Antibody side chains at an acidic helical site on a HicB family protein

An acidic helix with exposed hydrocarbon side chains poses a difficult chemical problem: a binder must cover the nonpolar surface without stranding the neighbouring carboxylates away from water. The target here, a HicB family protein from an unclassified Paenibacillus (possibly a single domain of it), presented such a surface beside a stretch of strand. The binder was an antibody Fv. All structures and effects came from a structure prediction model, and real binding may differ.

Target sequence: MTAQNNINELQFQVMIEGDAAENDFIAYIPALRLGARGETLAEVRENAKDLLLMELEARIRDGRGIPADNNAKMEMIQISLPVTK

Starting design: VH: EVQLQESGPSLVKPSQTLSLTCSVTGDSTSFFFWSWIRKFPGNKLEYMGYILLDGKARYHPSLKSRISITRDTSKNQHYLQLSSVTTEDTATYYCANGILPYWGEGTLVTVSA VL: DIVLTQSPATLSVTPGDSVSLSCRASQSVFKQLHWYQQKSHESPRLLIKYISELESGIPSRFSGSGSGTDFTLSINSVETEDFGMYFCQQQQVPYSTFGGGTKLEIK

Here is the predicted structure of the unmutated complex.
Amino acid sequence: MTAQNNINELQFQVMIEGDAAENDFIAYIPALRLGARGETLAEVRENAKDLLLMELEARIRDGRGIPADNNAKMEMIQISLPVTK
Amino acid sequence: EVQLQESGPSLVKPSQTLSLTCSVTGDSTSFFFWSWIRKFPGNKLEYMGYILLDGKARYHPSLKSRISITRDTSKNQHYLQLSSVTTEDTATYYCANGILPYWGEGTLVTVSA
Amino acid sequence: DIVLTQSPATLSVTPGDSVSLSCRASQSVFKQLHWYQQKSHESPRLLIKYISELESGIPSRFSGSGSGTDFTLSINSVETEDFGMYFCQQQQVPYSTFGGGTKLEIK
């Protein structure tokens, strides 16, 4: 039997931060509030992709909706730091 | 809603290859990941690895040189092969799906001369 | 590897007691910390997902909490059917790890 999924191409924001000097990268996925780790940029991207696929499977299995990624926002917030004098 | 059933030999000799089959019945159309997990004597659980729908498999680093997970979509089956077994591979083996596993019943495999 | 350390190894209680089981991770696992129960001769059963989300069909006497690297499974008023093994699981790709388990047994 051929499995038929009604899954189109989906995109999710992934915030990747890293410290290449320590081989430590983190990928955070705001739509899921989950994260992955990796030792390289390439590895953390691959792990984030697998994490997204695994979470989608769990949601489909449980009859939950696919999360929308359109409420995530990254901003620059200005602050003023008093001078020492 | 789905049933997972492990099958294969219950006794394997050291240095041989352990081969297990996971048969899936019921509605599995929404399952993308299939995993193998084992429980050692003393209740230690080890996640061995998984296989995706497209055939990509990822394995625990300690097993990477000895493990193969494969699938046959037409038979709705997944397979575990673990080569060069020792008595330390004696465990109950479970097939499961994905992240929050839907577990099979488990099958005890004893590695003994 | 992320190591999960569960304590105590064994917890002996009388039905009606309330208990807490500890799981400590060697590094942050985000929200990807889950709890399972395994009774004798049964497969593991998911109780709590993502630290504190009760799985459908699990009695409300079970609850989970924690943050960072310290997590707790609580059972309010233990019932006779609750005796067995309890495991925490962290779910990081490409592979997850499990704690060593806590055996909940009748006193």
């Amino acid at each position: 039997m051929t499995a038929q999924n009604n899954i189109n191409e989906l995109q999710f924001q992934v915030m990747i931060e890293g410290d290449a000097a320590e081989n430590d990268f983190i990928a955070y996925i705001p739509a899921l509030r989950l994260g992955a780790r990796g030792e390289t940029l390439a590895e953390v991207r691959e792990n984030a992709k697998d994490l997204l696929l695994m979470e989608l499977e769990a949601r489909i299995r449980d009859g939950r909706g696919i999360p929308a990624d359109n409420n995530a926002k990254m901003e620059m917030i200005q602050i003023s730091l008093p001078v020492t004098k | 809603e789905v049933q997972l059933q492990e099958s294969g030999p219950s006794l394997v000799k050291p240095s041989q290859t352990l081969s297990l089959t996971c048969s899936v019945t019921g509605d599995s159309t929404s399952f993308f990941f299939w995993s193998w997990i084992r429980k050692f004597p003393g209740n230690k659980l080890e996640y061995m690895g998984y296989i995706l729908l497209d055939g990509k498999a990822r394995y625990h680093p300690s097993l990477k040189s000895r493990i193969s997970i494969t699938r046959d979509t037409s038979k709705n089956q997944h397979y575990l092969q673990l080569s060069s077994v020792t008595t330390e591979d004696t465990a109950t083996y479970y097939c499961a799906n994905g992240i929050l596993p839907y577990w099979g019943e488990g099958t005890l495999v004893t590695v003994s001369a | 590897d992320i190591v999960l350390t569960q304590s105590p190894a064994t917890l002996s209680v009388t039905p009606g007691d309330s208990v807490s089981l500890s799981c400590r991770a060697s590094q942050s696992v985000f929200k990807q910390l889950h709890w399972y129960q395994q009774k004798s001769h049964e497969s593991p059963r998911l109780l709590i997902k993502y630290i504190s989300e009760l799985e459908s069909g699990i009695p409300s006497r079970f609850s989970g909490s924690g943050s960072g690297t310290d997590f707790t499974l609580s059972i309010n008023s233990v019932e006779t059917e609750d005796f067995g093994m309890y495991f925490c699981q962290q779910q990081q790709v490409p592979y997850s790890t499990f704690g060593g388990g806590t055996k909940l047994e009748i006193k």

Heavy and light chain residues carry the prefixes H: and L: and are numbered sequentially along each chain, not by an antibody scheme; target residues have no prefix. Initially, the heavy chain lay along the helix from E46 to R61, while the light chain met both the helix and strand residues I26, L34 and G35. Each trial was built on and compared with the best design so far, called the reference.

1. H:P101S replaced a CDR-H3 proline that had no stable contact with the target. Predicted affinity increased, and this design became the reference. The serine made no stable contact either, but the backbone of H:G98 gained a hydrogen bond to E57. Removing the proline ring may have let the loop settle differently.

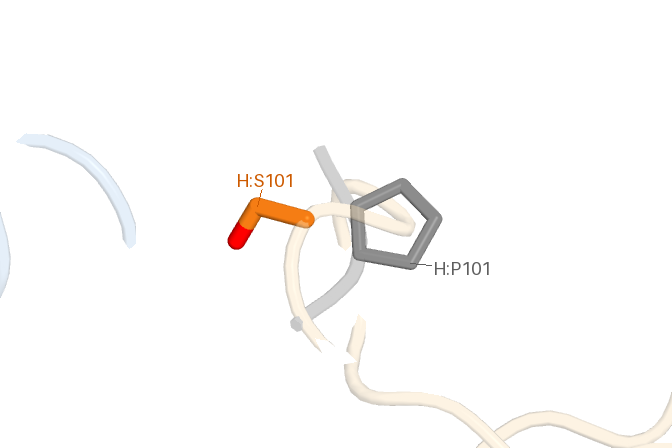
The site of H:P101S, with no target residue near enough to draw; close-ups show old side chains in gray, new ones in orange and target residues in blue. Each close-up shows one of several predicted models, with close polar atoms joined by dashes; a bond that most other predictions lack is treated as absent in the text.

2. L:F30M+L:V93T altered a CDR-L1 phenylalanine lying against I26, Y28 and G35, and a CDR-L3 valine that touched N47 and L51 and hydrogen-bonded to N47 through its backbone. The pair was predicted to be neutral and was not kept. Methionine lost I26, and threonine retained only packing against N47. New contacts from L:Q91 to L51 and from L:Q92 to the R37 backbone may have compensated.

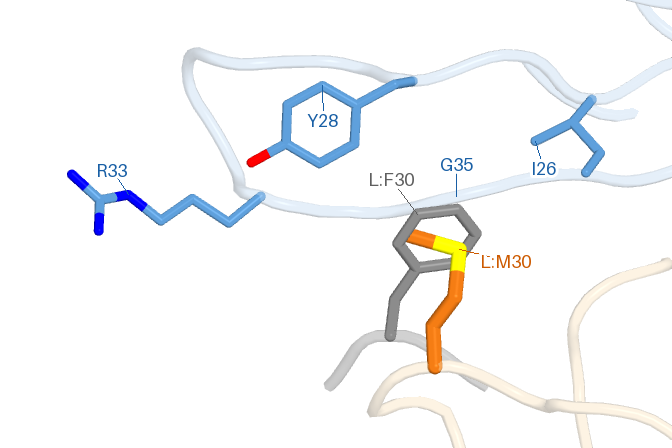
L:F30M with target residues I26, Y28, R33 and G35.

3. In H:D27Y+H:K56W, aromatics replaced a CDR-H1 aspartate that grazed R61 and a CDR-H2 lysine salt-bridged to D50. Predicted affinity was lower, so the reference stood. Tyrosine found no lasting partner, tryptophan only brushed E46 and D50, and the hydrogen bonds from H:N97 and H:G98 to E57 disappeared. Added bulk apparently bought little packing, although neither change could be blamed individually.

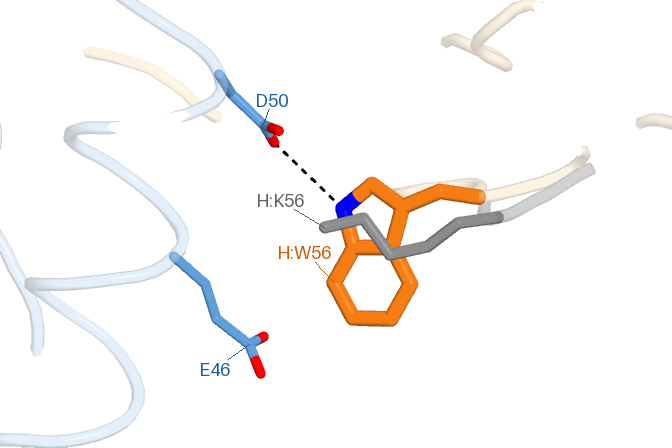
H:K56W with target residues E46 and D50.

4. H:F32G removed a CDR-H1 ring that rested on L56, E57 and I60, at a position whose backbone hydrogen-bonded to E57. The change was predicted to be deleterious and was dropped. Glycine kept the backbone bond but none of the packing, and H:N97 and H:G98 lost their bonds to E57, while H:D27 gained a salt bridge to R61. The ring probably both covered nonpolar helix surface and steadied the surrounding loops.

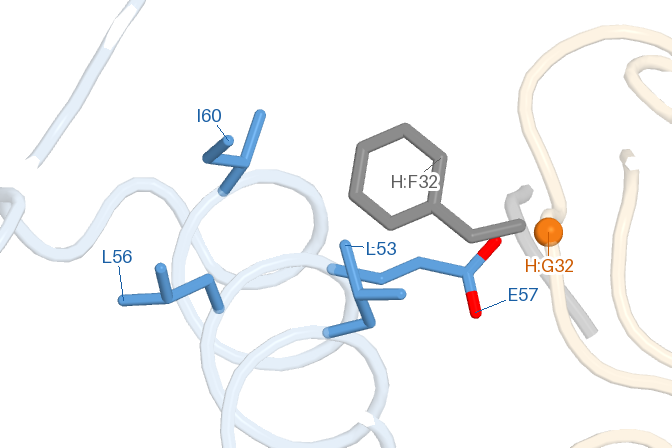
H:F32G with target residues L53, L56, E57 and I60.

5. H:L52R+H:I99L changed a CDR-H2 leucine in marginal contact with D50 and L53, and a CDR-H3 isoleucine lying on M54 and A58. With both changes, predicted affinity increased, giving a new reference. Arginine formed a salt bridge to D50, which H:K56 gave up, and the new leucine stayed on M54. A cation plausibly suited this acidic spot better than a hydrocarbon, but the trial did not separate the changes.

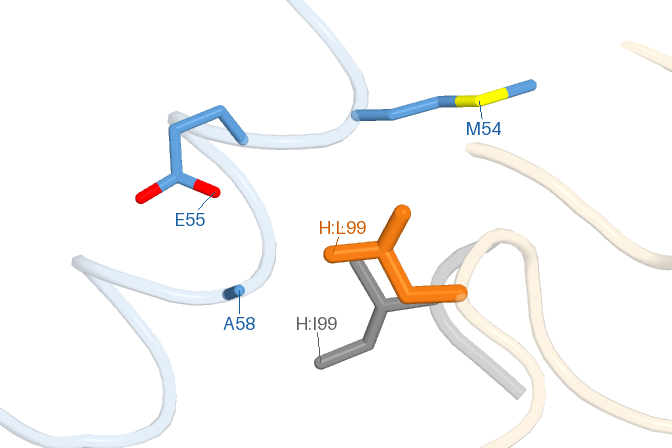
H:I99L with target residues M54, E55 and A58.

6. H:K56S shortened the CDR-H2 lysine, which by then formed a salt bridge with E46. This was predicted to be beneficial and was carried forward. Serine had no persistent target contact, and L:V93 lost its backbone bond to N47, so the contacts did not explain the gain. Possibly, with H:R52 and H:R58 already nearby, the lysine had overcrowded the loop with positive charge.

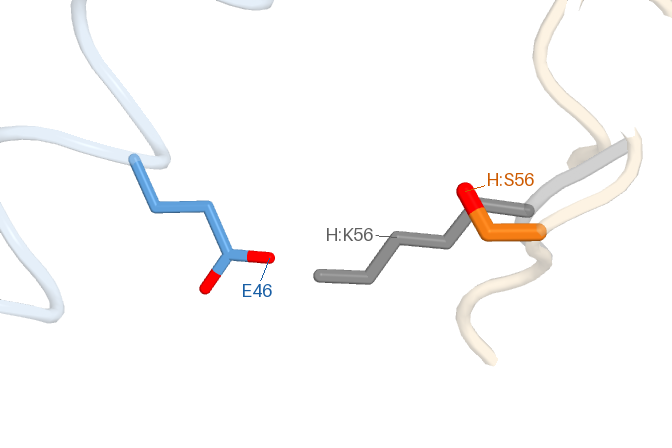
H:K56S with target residue E46.

7. L:V93T was made on its own, at the valine lying against N47 and L51. Predicted affinity was essentially unchanged, and valine was retained. Threonine, similar in shape but more polar, only skimmed N47, while L:Y50 gained packing on E55 and L:K31 bonded to the backbone of target L32. The valine's contact with L51 therefore seemed dispensable.

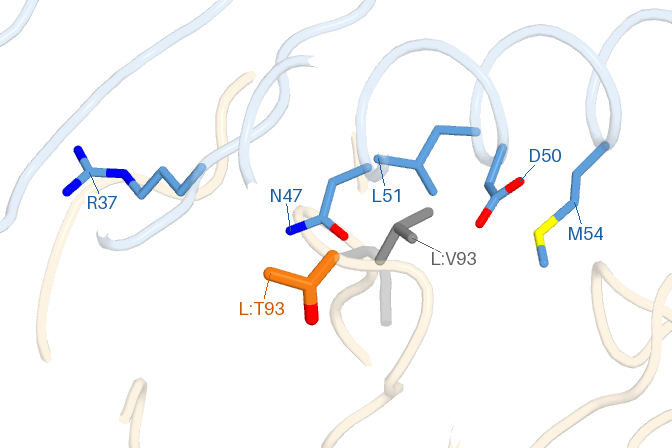
L:V93T with target residues R37, N47, D50, L51 and M54.

8. H:D27E lengthened the CDR-H1 aspartate, whose backbone hydrogen-bonded to R61. The change was predicted to be neutral and was not adopted. Glutamate made no steady contact, although H:Y102 came to rest against R61 and L:V93 regained its bond to N47. The interaction at H:27 appeared to be minor or easily replaced.

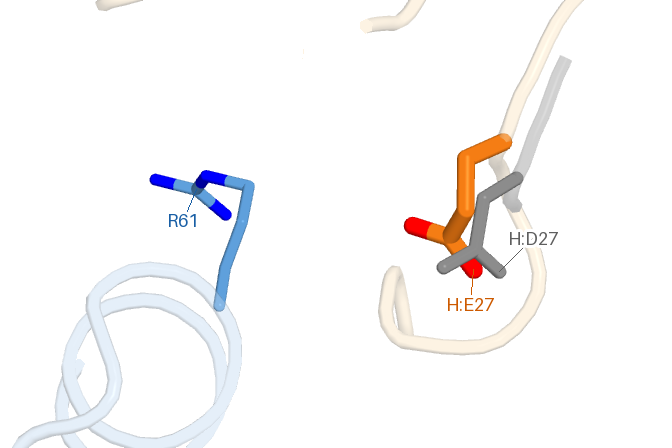
H:D27E with target residue R61.

9. H:D27T+H:G98V changed the same R61-bonded aspartate along with a CDR-H3 glycine that lightly touched M54 and E57. Predicted affinity stayed about level, and the reference was kept. Threonine had no stable contact, whereas valine packed against M54. That added packing may have been offset by the loss of polar links from H:S30 to R61, H:N97 to E57 and L:K49 to D62.

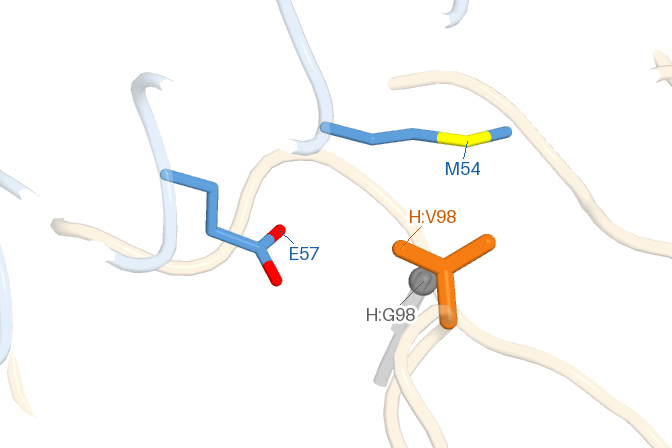
H:G98V with target residues M54 and E57.

10. H:R52Y+L:Y50G replaced the arginine, which in the reference bridged E46 and D50, and a CDR-L2 tyrosine that lay on L34 and hydrogen-bonded to E55. Predicted affinity was much lower, and both changes were discarded. The new tyrosine packed on L53 but could not supply the charge, while glycine touched nothing consistently. CDR-H1 also lost contacts with I60 and R61. Either substitution could have contributed, since each removed a partner for a carboxylate.

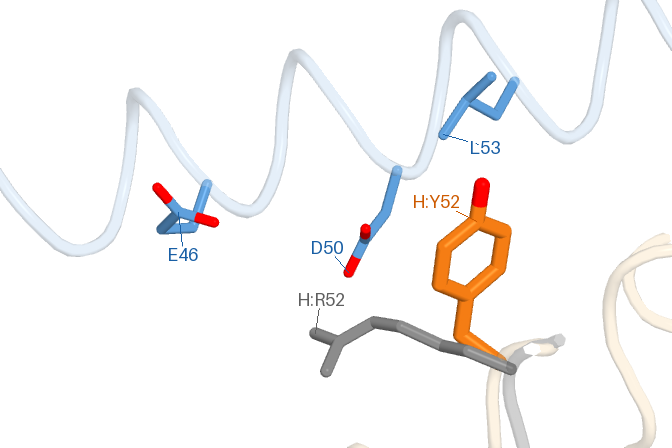
H:R52Y with target residues E46, D50 and L53.

11. L:V93N put an amide in place of the valine that contacted N47 and L51. This was predicted to be neutral, leaving the reference as it was. Asparagine packed on M54 and hydrogen-bonded to N47 through its backbone. Together with the threonine result, this suggested that the position tolerated small side chains of differing polarity.

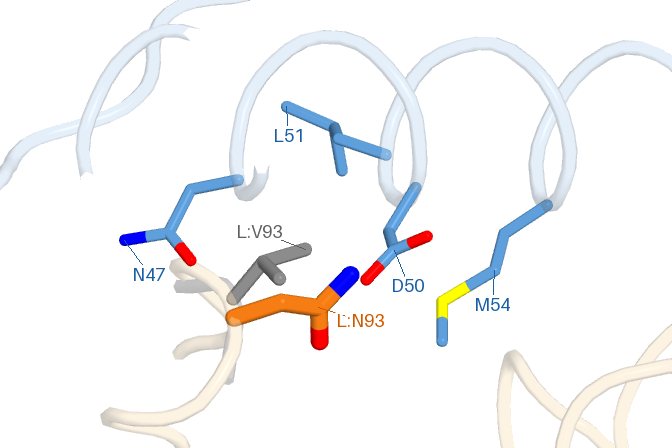
L:V93N with target residues N47, D50, L51 and M54.

12. H:Y50G removed a CDR-H2 tyrosine that hydrogen-bonded to D50 and packed against D50 and M54. Predicted affinity decreased, so the tyrosine stayed. Glycine made no lasting contact, H:R58 lost its salt bridge to E46, and H:R52 moved close to the like-charged target K49. Tyrosine probably suited this boundary because it offered a hydroxyl to the acid and a ring to the methionine, while also helping to position the arginines.

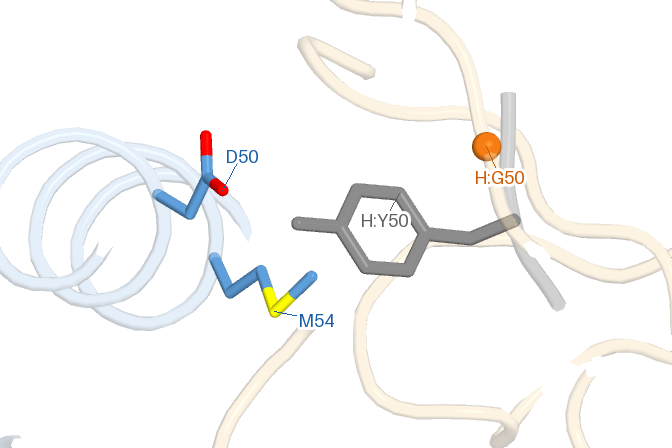
H:Y50G with target residues D50 and M54.

13. H:R58F+L:Q32L made two polar positions hydrophobic. The CDR-H2 arginine had formed salt bridges with E46 and D50 and a hydrogen bond with N47; the CDR-L1 glutamine had packed on L34 and bonded to the G35 backbone. The combination was predicted to be strongly deleterious and was rejected. Phenylalanine found no stable contact, and leucine kept L34 but could not donate the side-chain hydrogen bond. Lost polar pairing was the likely cause, though each change's share remained unknown.

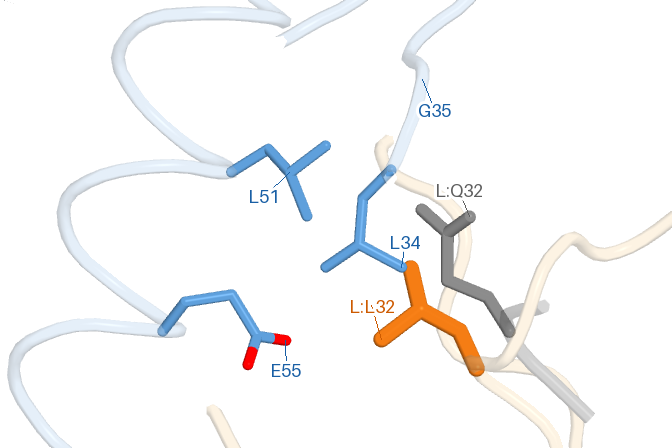
L:Q32L with target residues L34, G35, L51 and E55.

14. H:R52L restored the original leucine in place of the arginine paired with E46 and D50. Predicted affinity decreased sharply, and arginine was retained. Leucine barely reached D50 and L53, and H:D27 and H:S30 lost their bonds to R61. This single change isolated the arginine's importance, at least with serine at H:56, and pointed to charge pairing as the reason. Losing that charge could also account for much of the outcome in trial 10.

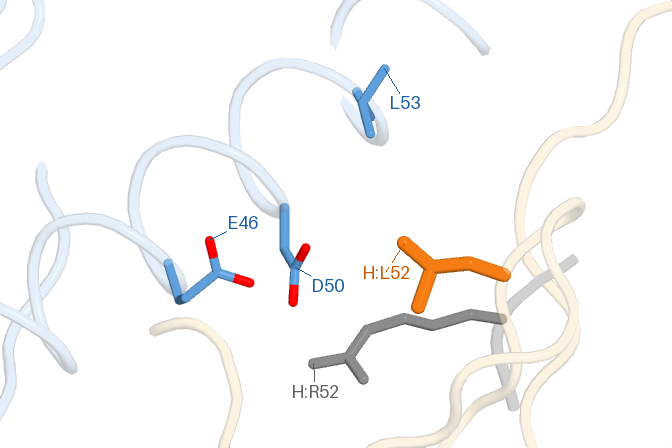
H:R52L with target residues E46, D50 and L53.

15. H:S30H+H:F33Y altered two CDR-H1 residues. The serine had touched I60 and hydrogen-bonded to R61, and the phenylalanine had covered D50, L53 and M54 while bonding to E57 through its backbone. Predicted affinity was lower, and the pair was set aside. Tyrosine kept those contacts and added a hydrogen bond to D50; histidine stayed on I60 but lost R61, and H:F32 slipped off I60. Disturbance at that end of the helix may have outweighed the extra bond, but the changes were not tested separately.

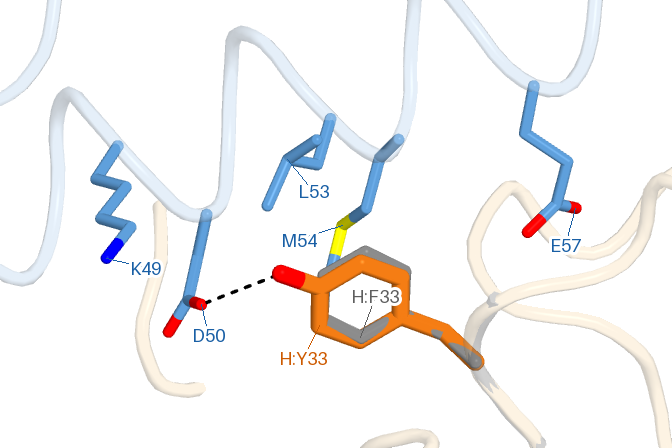
H:F33Y with target residues K49, D50, L53, M54 and E57.

16. L:K49N replaced a framework lysine that formed a salt bridge with D62 but also lay near the positive R64. The change was predicted to be neutral and was not kept. Asparagine made no stable contact. Attraction and repulsion were removed together and may have roughly cancelled.

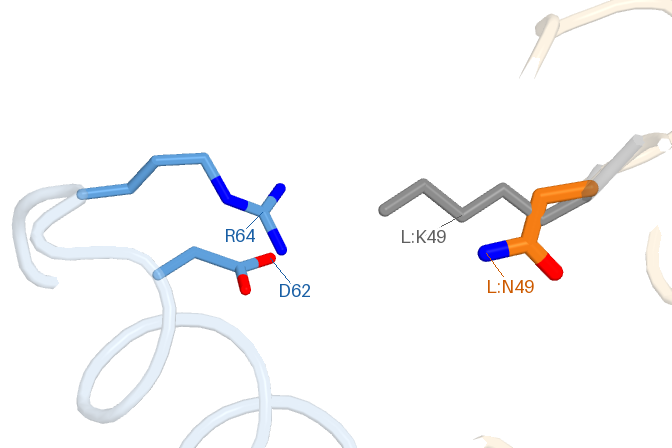
L:K49N with target residues D62 and R64.

The best design overall was that of trial 6, carrying H:L52R+H:K56S+H:I99L+H:P101S. Its predicted affinity was much higher than that of the starting design, although the modelled interface was only moderately confident.

Final design: VH: EVQLQESGPSLVKPSQTLSLTCSVTGDSTSFFFWSWIRKFPGNKLEYMGYIRLDGSARYHPSLKSRISITRDTSKNQHYLQLSSVTTEDTATYYCANGLLSYWGEGTLVTVSA VL: DIVLTQSPATLSVTPGDSVSLSCRASQSVFKQLHWYQQKSHESPRLLIKYISELESGIPSRFSGSGSGTDFTLSINSVETEDFGMYFCQQQQVPYSTFGGGTKLEIK

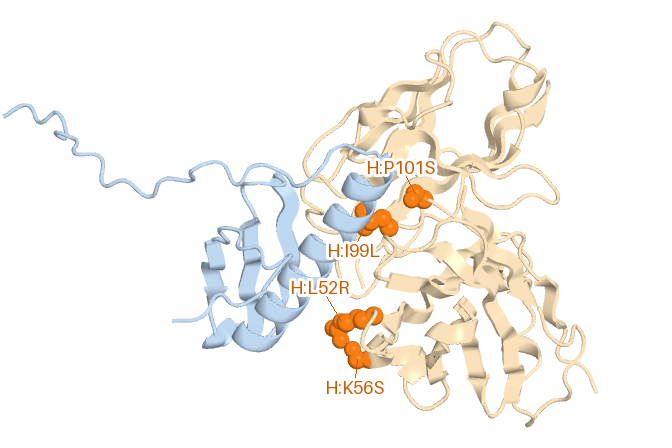
The final complex, with the target in pale blue, the binder in pale orange and side chains that differ from the start as orange spheres.

The predictions favored a binder that met the acidic patch at E46 and D50 with well-placed cations and covered the adjoining helix with aromatic rings. Single changes best supported arginine at H:52, tyrosine at H:50 between D50 and M54, and phenylalanine at H:32 against L56, E57 and I60. More positive charge was not automatically useful, since serine was preferred to lysine at H:56 once H:R52 was present. Serine was also preferred to proline at H:101, away from direct contact.

Paired changes gave weaker support for keeping H:R58 on the acidic patch, H:S30 and H:F33 along the helix, L:Q32 on the G35 backbone and L:Y50 between L34 and E55. H:L99 supplied aliphatic packing on M54, though its own benefit was never isolated. H:27, L:49 and L:93 accepted modest substitutions with little effect. The predictions argued against stripping the interface aromatics to glycine, and against exchanging the arginines at the acidic patch for hydrophobic side chains.